# Fitting a nanobody to the charged and aromatic surface of a RES domain

A protein surface that mixes charges with exposed hydrophobic groups poses an awkward chemical problem. A binder has to cover the greasy parts without taking water away from charges that it cannot pair. The site on this target, a RES domain-containing protein from Lujinxingiaceae, was such a surface, with arginines, lysines and acids lying among aromatic rings and glycine-rich loops.

The target sequence was: MHAFRLTDAKYASTAFDGEGARRFGGRWNHRGSAVAYTSESLALATLEQLVHVAAGIPLNNRVAIRVDIPPELPIRTILPDQLPEDWRRVDGLRALKTLGSEWLLSQESALLRVPSVIIPSEFNLLINPAHPDLERLHFHPPEPFEFDPRLLS

The starting nanobody (VHH) was: QVQLQESGGGLVQPGGSLRLSCAASGFTIDGFAMGWFRQAPGKEREFVAASISSVDSTNYADSVKGRFTISTDNAKNTVYLQMNSLNSGDTAVYYCAADRQDFYNEFYGKNPDYWGQGTQVTVSS

Backbone model:
Amino acid sequence: MHAFRLTDAKYASTAFDGEGARRFGGRWNHRGSAVAYTSESLALATLEQLVHVAAGIPLNNRVAIRVDIPPELPIRTILPDQLPEDWRRVDGLRALKTLGSEWLLSQESALLRVPSVIIPSEFNLLINPAHPDLERLHFHPPEPFEFDPRLLS
Amino acid sequence: QVQLQESGGGLVQPGGSLRLSCAASGFTIDGFAMGWFRQAPGKEREFVAASISSVDSTNYADSVKGRFTISTDNAKNTVYLQMNSLNSGDTAVYYCAADRQDFYNEFYGKNPDYWGQGTQVTVSS
């Protein structure tokens, strides 16, 4: 199994320390706990970035980082039918932050597989940087990533 | 084309309040992490507050928690910093900043992409 993180090159060396999520929180974590966010495909990672970009703002200086996950590692999966009806709306964010934060504190796995709010039948993968199994993941070198120009017009 | 214009700075007595505004043009603020930084004379610029509206998240420097509140008005494309209980340590040039959001809601506020020109806040007895 593998996952991808698509990020600004200025953050490549710290892409998996989870510090941004610790400082500011994320969709699946309250502020205070480190977690790294990845997508199960580079195509999904691309779409996740595109939905947050205002028209005309450049998405330059991106890198893609592949993570290889040994098949024997435990992965907890949350399915869409286990989530509140409003999980894709702003009103549903508290429930998601709580679920992810409880998983982080439990230490039950290094990996949590969660539905994408953009494409709910596909998954993003959360990585707990504080989990002992983190050292069993293989992080590839960052590779320059260019969006197809037709995606940015 | 991206511009951030701060206003609302000035002279205020200790214990007083000010509200800073940051009007954004060239983009809509709901697609960005928006933040405030400050720089006192002879010191490095430091983080004050940030808001990431897409995940309903705010964060504050420890020195301003409980006294400062960041907020947004998407209809006016404006970010605010309400500053209460001001003391002499709050004297600085305050800068509005914007950073592109990661889809995973990681904040890139350590090195924001865009900066305003700054507005002076002076707290003096």

All structures and changes in binding described here were computed by a model that judged predicted interfaces, and none was measured. Residues are numbered sequentially along each chain, without an antibody numbering scheme. In each round, a script mutated the best design so far, called the parent.

## The polar contacts of CDR3 and CDR2

Round 1 introduced D99W/E106R, and the variant scored far below the parent. In the binder's third loop, CDR3, Asp99 had formed a salt bridge with target Lys10 and a hydrogen bond with target Tyr11, while Glu106 had paired with target Arg5. The model could not place the variant reliably. Trading two acids for a bulky ring and a positive charge probably suited these basic partners poorly, though the two effects could not be separated.

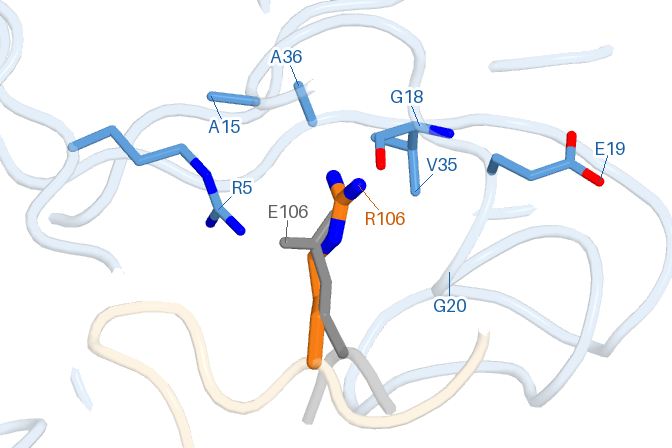
E106R is laid onto the parent's pose near target Arg5 and Glu19, with the old side chain gray, the new one orange and target residues blue. Throughout, dashed lines are the polar contacts of just the one model drawn; some don't hold up in repeat predictions, and the text doesn't count them.

Round 2 tried S57D/D99S, which was expected to be a much weaker binder. Binder Ser57, in CDR2, had rested against target Phe24 and hydrogen-bonded to its backbone. Again no trustworthy pose emerged. An aspartate may have been costly beside that ring, and a serine could not reproduce Asp99's charge pairing, but either mutation might have been responsible.

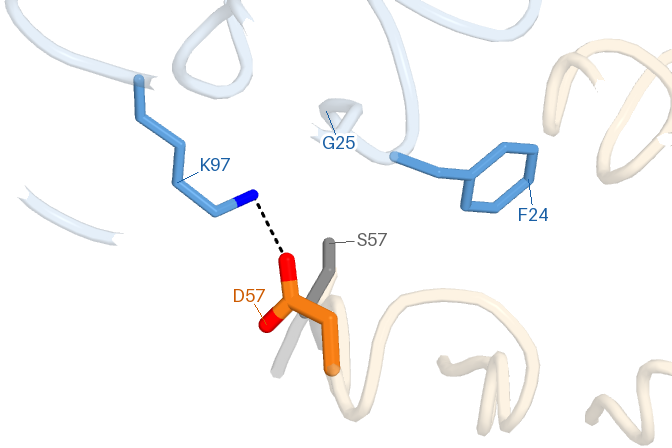
S57D is shown with target Phe24, Gly25 and Lys97.

In round 3, D102N left the modelled interaction essentially unchanged, and the parent stayed. Binder Asp102 had only grazed target Leu6, Thr7, Gln49 and His52, and the asparagine brushed Gln49 alone. The negative charge seemed to contribute little here.

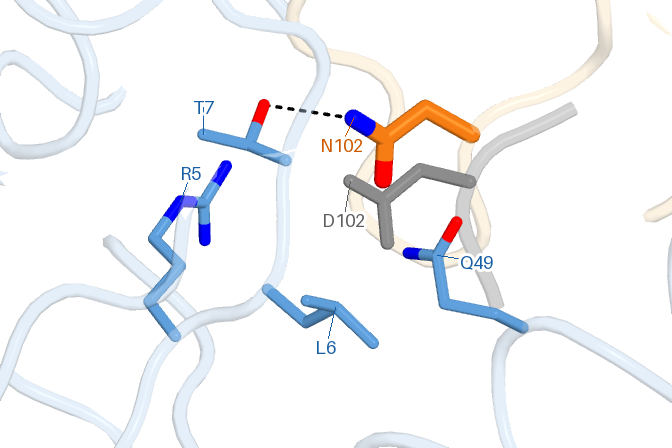
D102N is shown beside target Arg5, Leu6, Thr7 and Gln49.

## Around target Phe24 and His52

Round 4 paired S54V/Y114L and scored about level with the parent, so neither mutation was kept. Binder Ser54 had lightly touched target Arg27 and Leu93, whereas Val54 packed against His52. Binder Tyr114 had skimmed target Ile57 and Pro58, and Leu114 found no steady partner. Elsewhere, binder Tyr104 and Asn105 gained packing on target Gln49 and Ala21, while Asp99 lost its bonds to Lys10 and Tyr11. Those bonds could apparently be spared or compensated for.

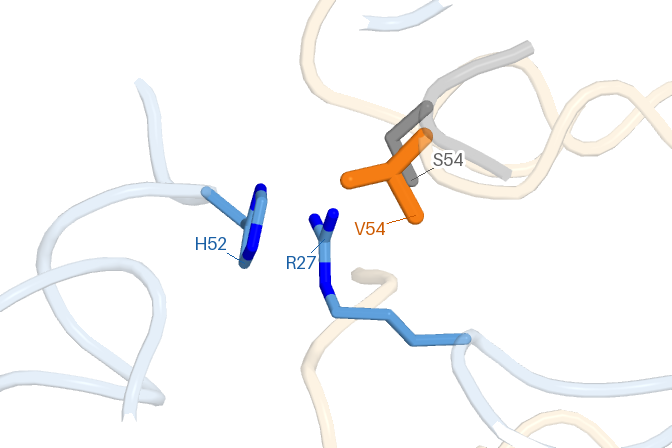
S54V is shown with target Arg27 and His52.

Round 5 made the single mutation A50I, which was computed to be unfavorable. Binder Ala50 had packed on target Phe24, a ring also enclosed by binder Ile52, Ser57, Asn59 and Phe107. The variant had no dependable pose, but a plausible reading was that a methyl group already filled the space and a branched side chain crowded it.

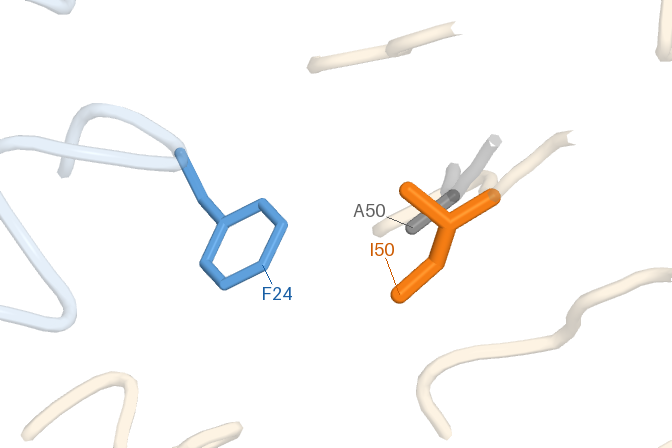
A50I is shown next to target Phe24.

With V55E/D102S/F103S in round 6, the modelled interaction became much weaker. Binder Val55 had lain against target Gly26 and Arg27, and Phe103 against target Glu48 and Asn124, while Asp102 had made only glancing contact. The model found no convincing arrangement for the variant. Making two hydrophobic contact residues polar was a likely cause, although no single mutation could be blamed.

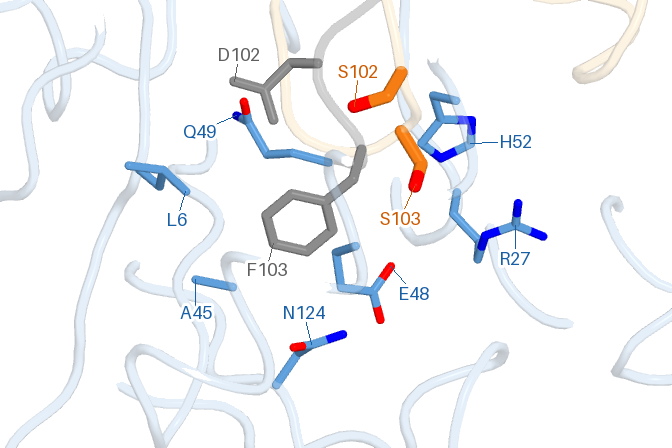
F103S and D102S are laid onto the parent's pose near target Glu48, Gln49, His52 and Asn124.

Round 7 brought G31L/V55I/D102I, which was computed to be neutral and was not adopted. In CDR1, binder Leu31 reached target Ala54, where glycine had merely brushed His52. Binder Ile55 kept valine's packing and its backbone hydrogen bond to target Lys97, and Ile102 scarcely met His52. Binder Asp99 again lost its salt bridge to target Lys10 without a net penalty.

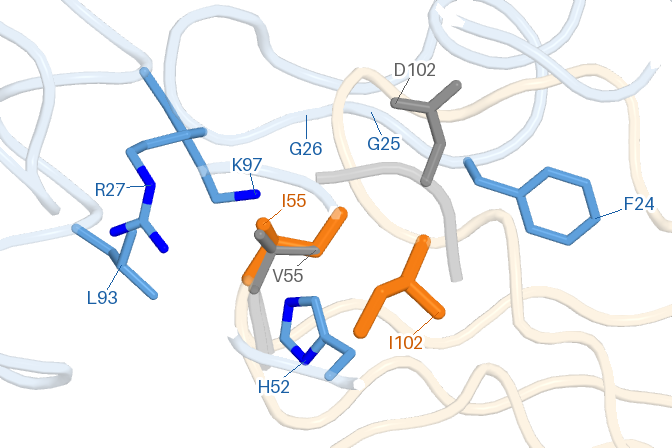
V55I and D102I are shown with target Gly26, Arg27, His52 and Lys97.

## The second half of CDR3 and the rim of the site

Round 8 combined V55I/T58I/Y108H, which was expected to be a stronger binder and became the parent. Binder Ile55 preserved the old contacts, and Ile58 retained threonine's backbone hydrogen bond to target Arg31. Binder Tyr108 had lacked a stable partner, but His108 packed on target Glu19 and Gly20, hydrogen-bonded to the Gly20 backbone, and used its own backbone to bond with Arg23.

The smaller, polar ring may have fitted closer to the main chain that glycine leaves exposed. That made His108 the most plausible contributor, though it was never tested alone. Binder Tyr104 also gained packing on target Ala45, and Glu106 switched its salt bridge from target Arg5 to Arg62.

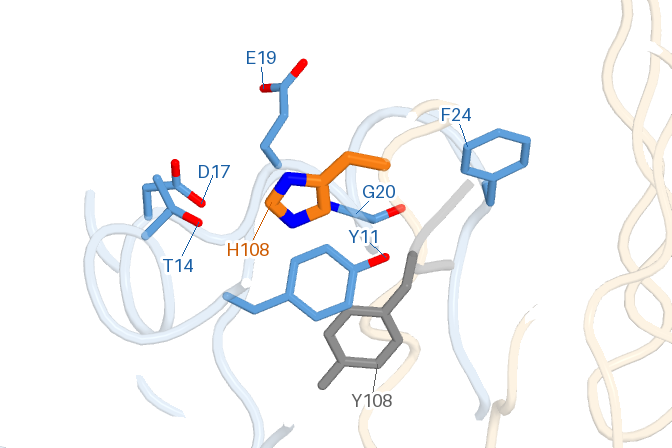
Y108H is shown near target Glu19, Gly20 and Phe24, with the old binder laid onto the new pose.

In round 9, P112Y made the design far less likely to bind, by the model. Both residues made only faint contact with target Lys10. Binder Glu106 returned from target Arg62 to Arg5 and lost its packing on Thr7, while Tyr104 left target Ala45. The local contacts did not explain so large a drop, but proline's rigid backbone may have helped to shape CDR3.

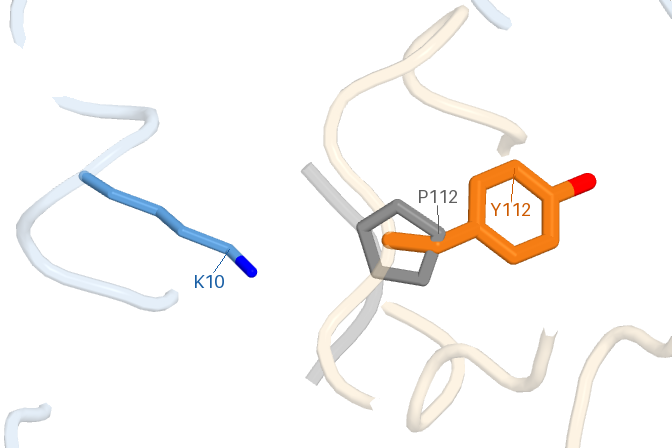
P112Y is shown beside target Lys10.

Round 10 tested I55M/N111T, a pair computed to be strongly unfavorable. Binder Ile55 had covered target Gly26 and Arg27, and the backbone of Asn111 had bonded to target Lys10. With no reliable pose, the cause stayed uncertain. Flexible methionine might have packed less well than valine or isoleucine, or branched threonine might have altered the CDR3 backbone.

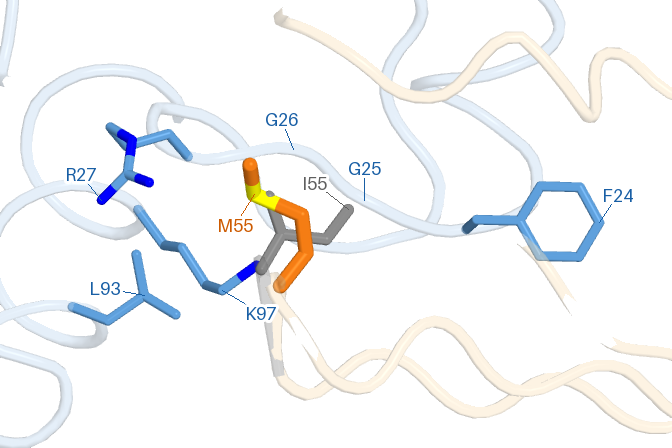
I55M is shown with target Gly26, Arg27, Leu93 and Lys97.

Round 11 made G31Y alone, with no appreciable change in predicted binding. The binder's new tyrosine packed on target His52, which glycine had hardly reached. That added contact was not enough to displace the parent.

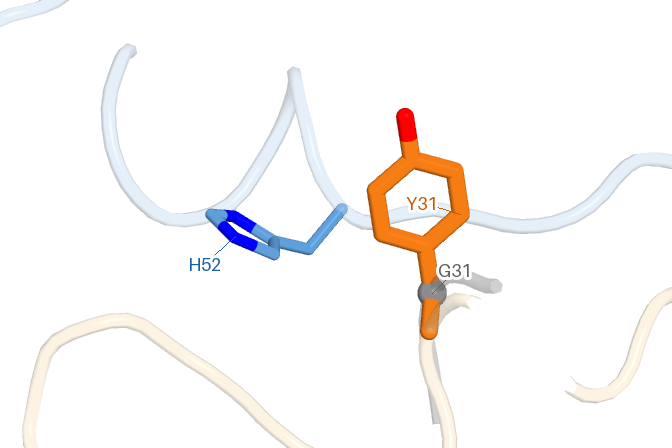
G31Y is shown next to target His52.

In round 12, E106D scored above the parent and was carried forward. Binder Glu106 had paired with target Arg62, packed on Thr7 and Tyr11, and hydrogen-bonded to Thr7 and the Asp8 backbone. Asp106 kept the Thr7 bond and the Tyr11 packing but paired with Arg5. Glutamate had also reached Arg5 in earlier designs, so that bridge alone was an unlikely explanation. The shorter acid perhaps met its partners with less strain or less loss of flexibility.

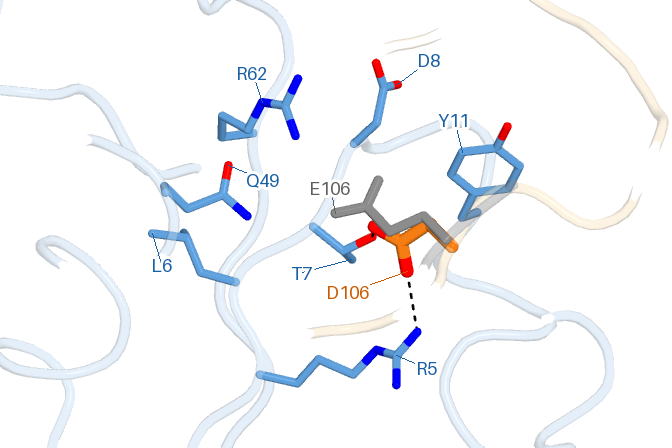
E106D is shown among target Arg5, Thr7, Asp8, Tyr11 and Arg62.

## CDR1 and the middle of CDR3

Round 13 introduced F27Y/G109H, and the modelled interaction weakened sharply. Binder Tyr27 packed on target Ile57 as phenylalanine had. Gly109 had sat at the edge of target Arg23 and Phe24, whereas His109 leaned on Tyr11. Binder Arg100 gained a salt bridge to target Asp8, but Asp99 lost its own to Lys10, and binder Tyr104 and Asn105 lost packing on target Glu48 and Tyr37. Replacing the glycine may have distorted CDR3, although a cost from the new hydroxyl at position 27 could not be excluded.

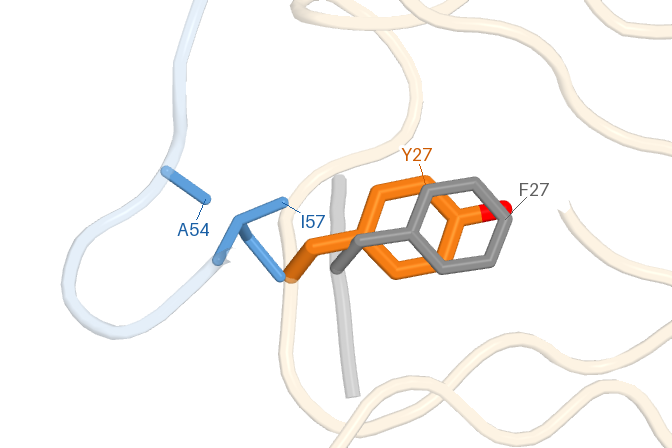
F27Y is shown with target Ala54 and Ile57.

Round 14 tried N105Y, which was expected to be a weaker binder. Binder Tyr105 kept asparagine's contacts with target Ala21 and Tyr37, reached Gly26 and hydrogen-bonded to the Arg27 backbone. Its neighbour Tyr104 gained target Leu6 but lost Glu48. The richer contacts did not account for the decline, though the larger ring may have nudged Tyr104 out of a better position.

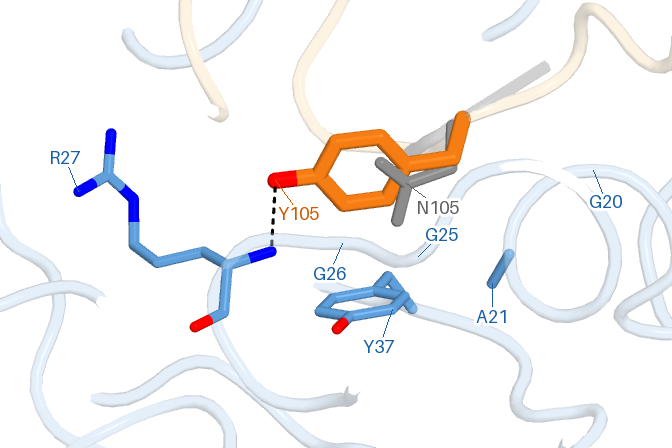
N105Y is shown near target Ala21, Gly26, Arg27 and Tyr37.

In round 15, F27P/Q101N/D106G scored far below the parent. Binder Pro27 still met target Ile57, while Asn101 lost glutamine's slight contact with His52. Gly106 gave up the bonds to target Arg5 and Thr7 and only skimmed Tyr11 and Phe24. Binder Arg100 and Asn105 found new partners, but Phe103 came away from target Glu48 and Asn124. Losing the acid probably loosened the loop, although the other mutations may have shared the blame.

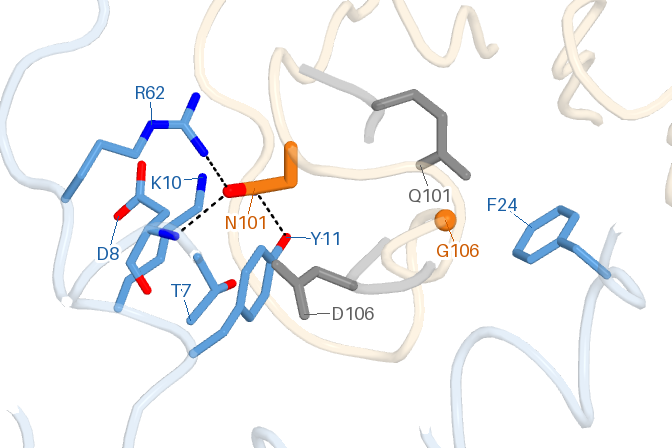
D106G and Q101N are shown near target Thr7, Tyr11 and Phe24, with the old binder laid onto the new pose.

Round 16 combined I58Q/D106F/N111K and was computed to be highly unfavorable. Binder Gln58 and Lys111 kept their backbone hydrogen bonds to target Arg31 and Lys10. Phe106 packed on target Phe24, abandoning Arg5, Thr7 and Tyr11. Binder Asp102 picked up contacts with target Arg5, Thr7 and Asp8, but binder Asn59 and Tyr104 lost hydrogen bonds and Phe103 left target Asn124. This again suggested a need for an acid at position 106, without isolating it.

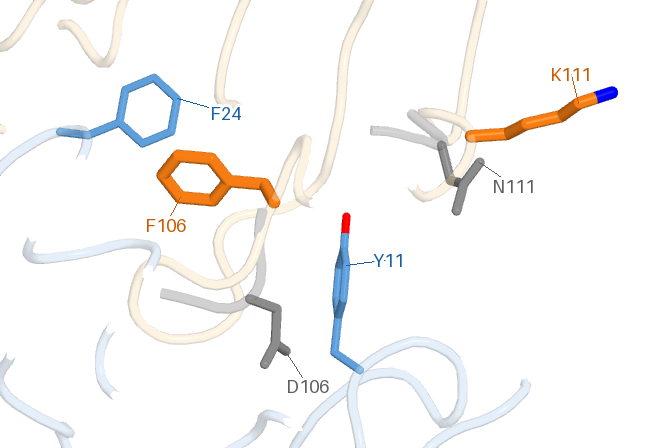
D106F and N111K are shown with target Tyr11 and Phe24, with the old binder laid onto the new pose.

Round 17 paired G31Y/D102T, which was more likely to bind, by the model, and both mutations were kept. Binder Tyr31 again turned glycine's faint touch on target His52 into packing. Binder Asp102 had hydrogen-bonded to target Gln49 in this parent, and Thr102 instead joined the tyrosine against His52. G31Y alone had been neutral in an earlier parent, which pointed to threonine or to the combination. Asparagine and isoleucine at position 102 had not packed on His52, so the fit may have depended on threonine's compact shape or on its new surroundings.

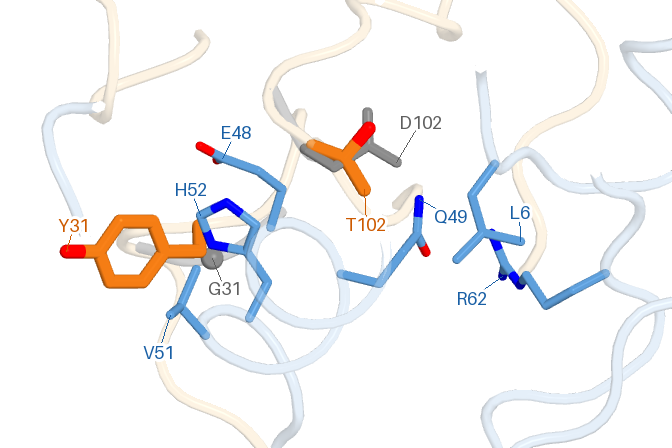
D102T and G31Y are shown with target Glu48, Gln49, Val51 and His52.

## The interface as a whole

The best design came from round 17. It carried G31Y/V55I/T58I/D102T/E106D/Y108H and was expected to be a far stronger binder than the starting nanobody, with a confidently predicted interface.

Its sequence was: QVQLQESGGGLVQPGGSLRLSCAASGFTIDYFAMGWFRQAPGKEREFVAASISSIDSINYADSVKGRFTISTDNAKNTVYLQMNSLNSGDTAVYYCAADRQTFYNDFHGKNPDYWGQGTQVTVSS

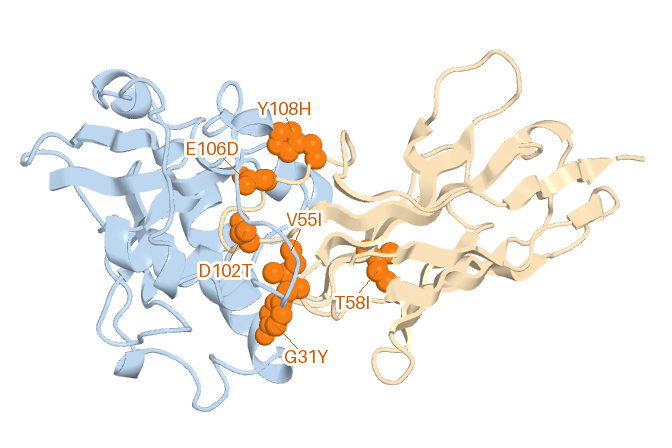
The whole final complex is shown with the target pale blue, the binder pale orange and the side chains that differ from the start as orange spheres.

The predictions favored a binder built around two packing centres. Binder Phe47, Ala50, Ile52, Asn59 and Phe107 surrounded target Phe24, with Ser57 bonding to its backbone and a small residue preferred at position 50. The aromatic pair Phe103 and Tyr104 covered the region around target Tyr37 and Glu48. Beyond these centres, binder Phe27 and Phe32 lay on target Ile57, and a branched hydrophobic residue at position 55 suited target Gly26 and Arg27.

Among the polar contacts, the clearest preference was for a short acid at binder position 106, facing target Arg5 and Thr7. The model also favored designs with histidine at 108 against target Glu19 and Gly20, and with Tyr31 and Thr102 together on target His52. Binder Asp99 and Asp113 complemented target Lys10.

The predictions argued against adding bulk at binder positions 50 and 105, and against exchanging Pro112 for tyrosine. Less directly, they discouraged making positions 55 and 103 polar, enlarging Gly109, or removing the acids at 99 and 106. Extra contacts alone did not ensure stronger predicted binding, and the favored designs kept the aromatic core of CDR3 seated on the target.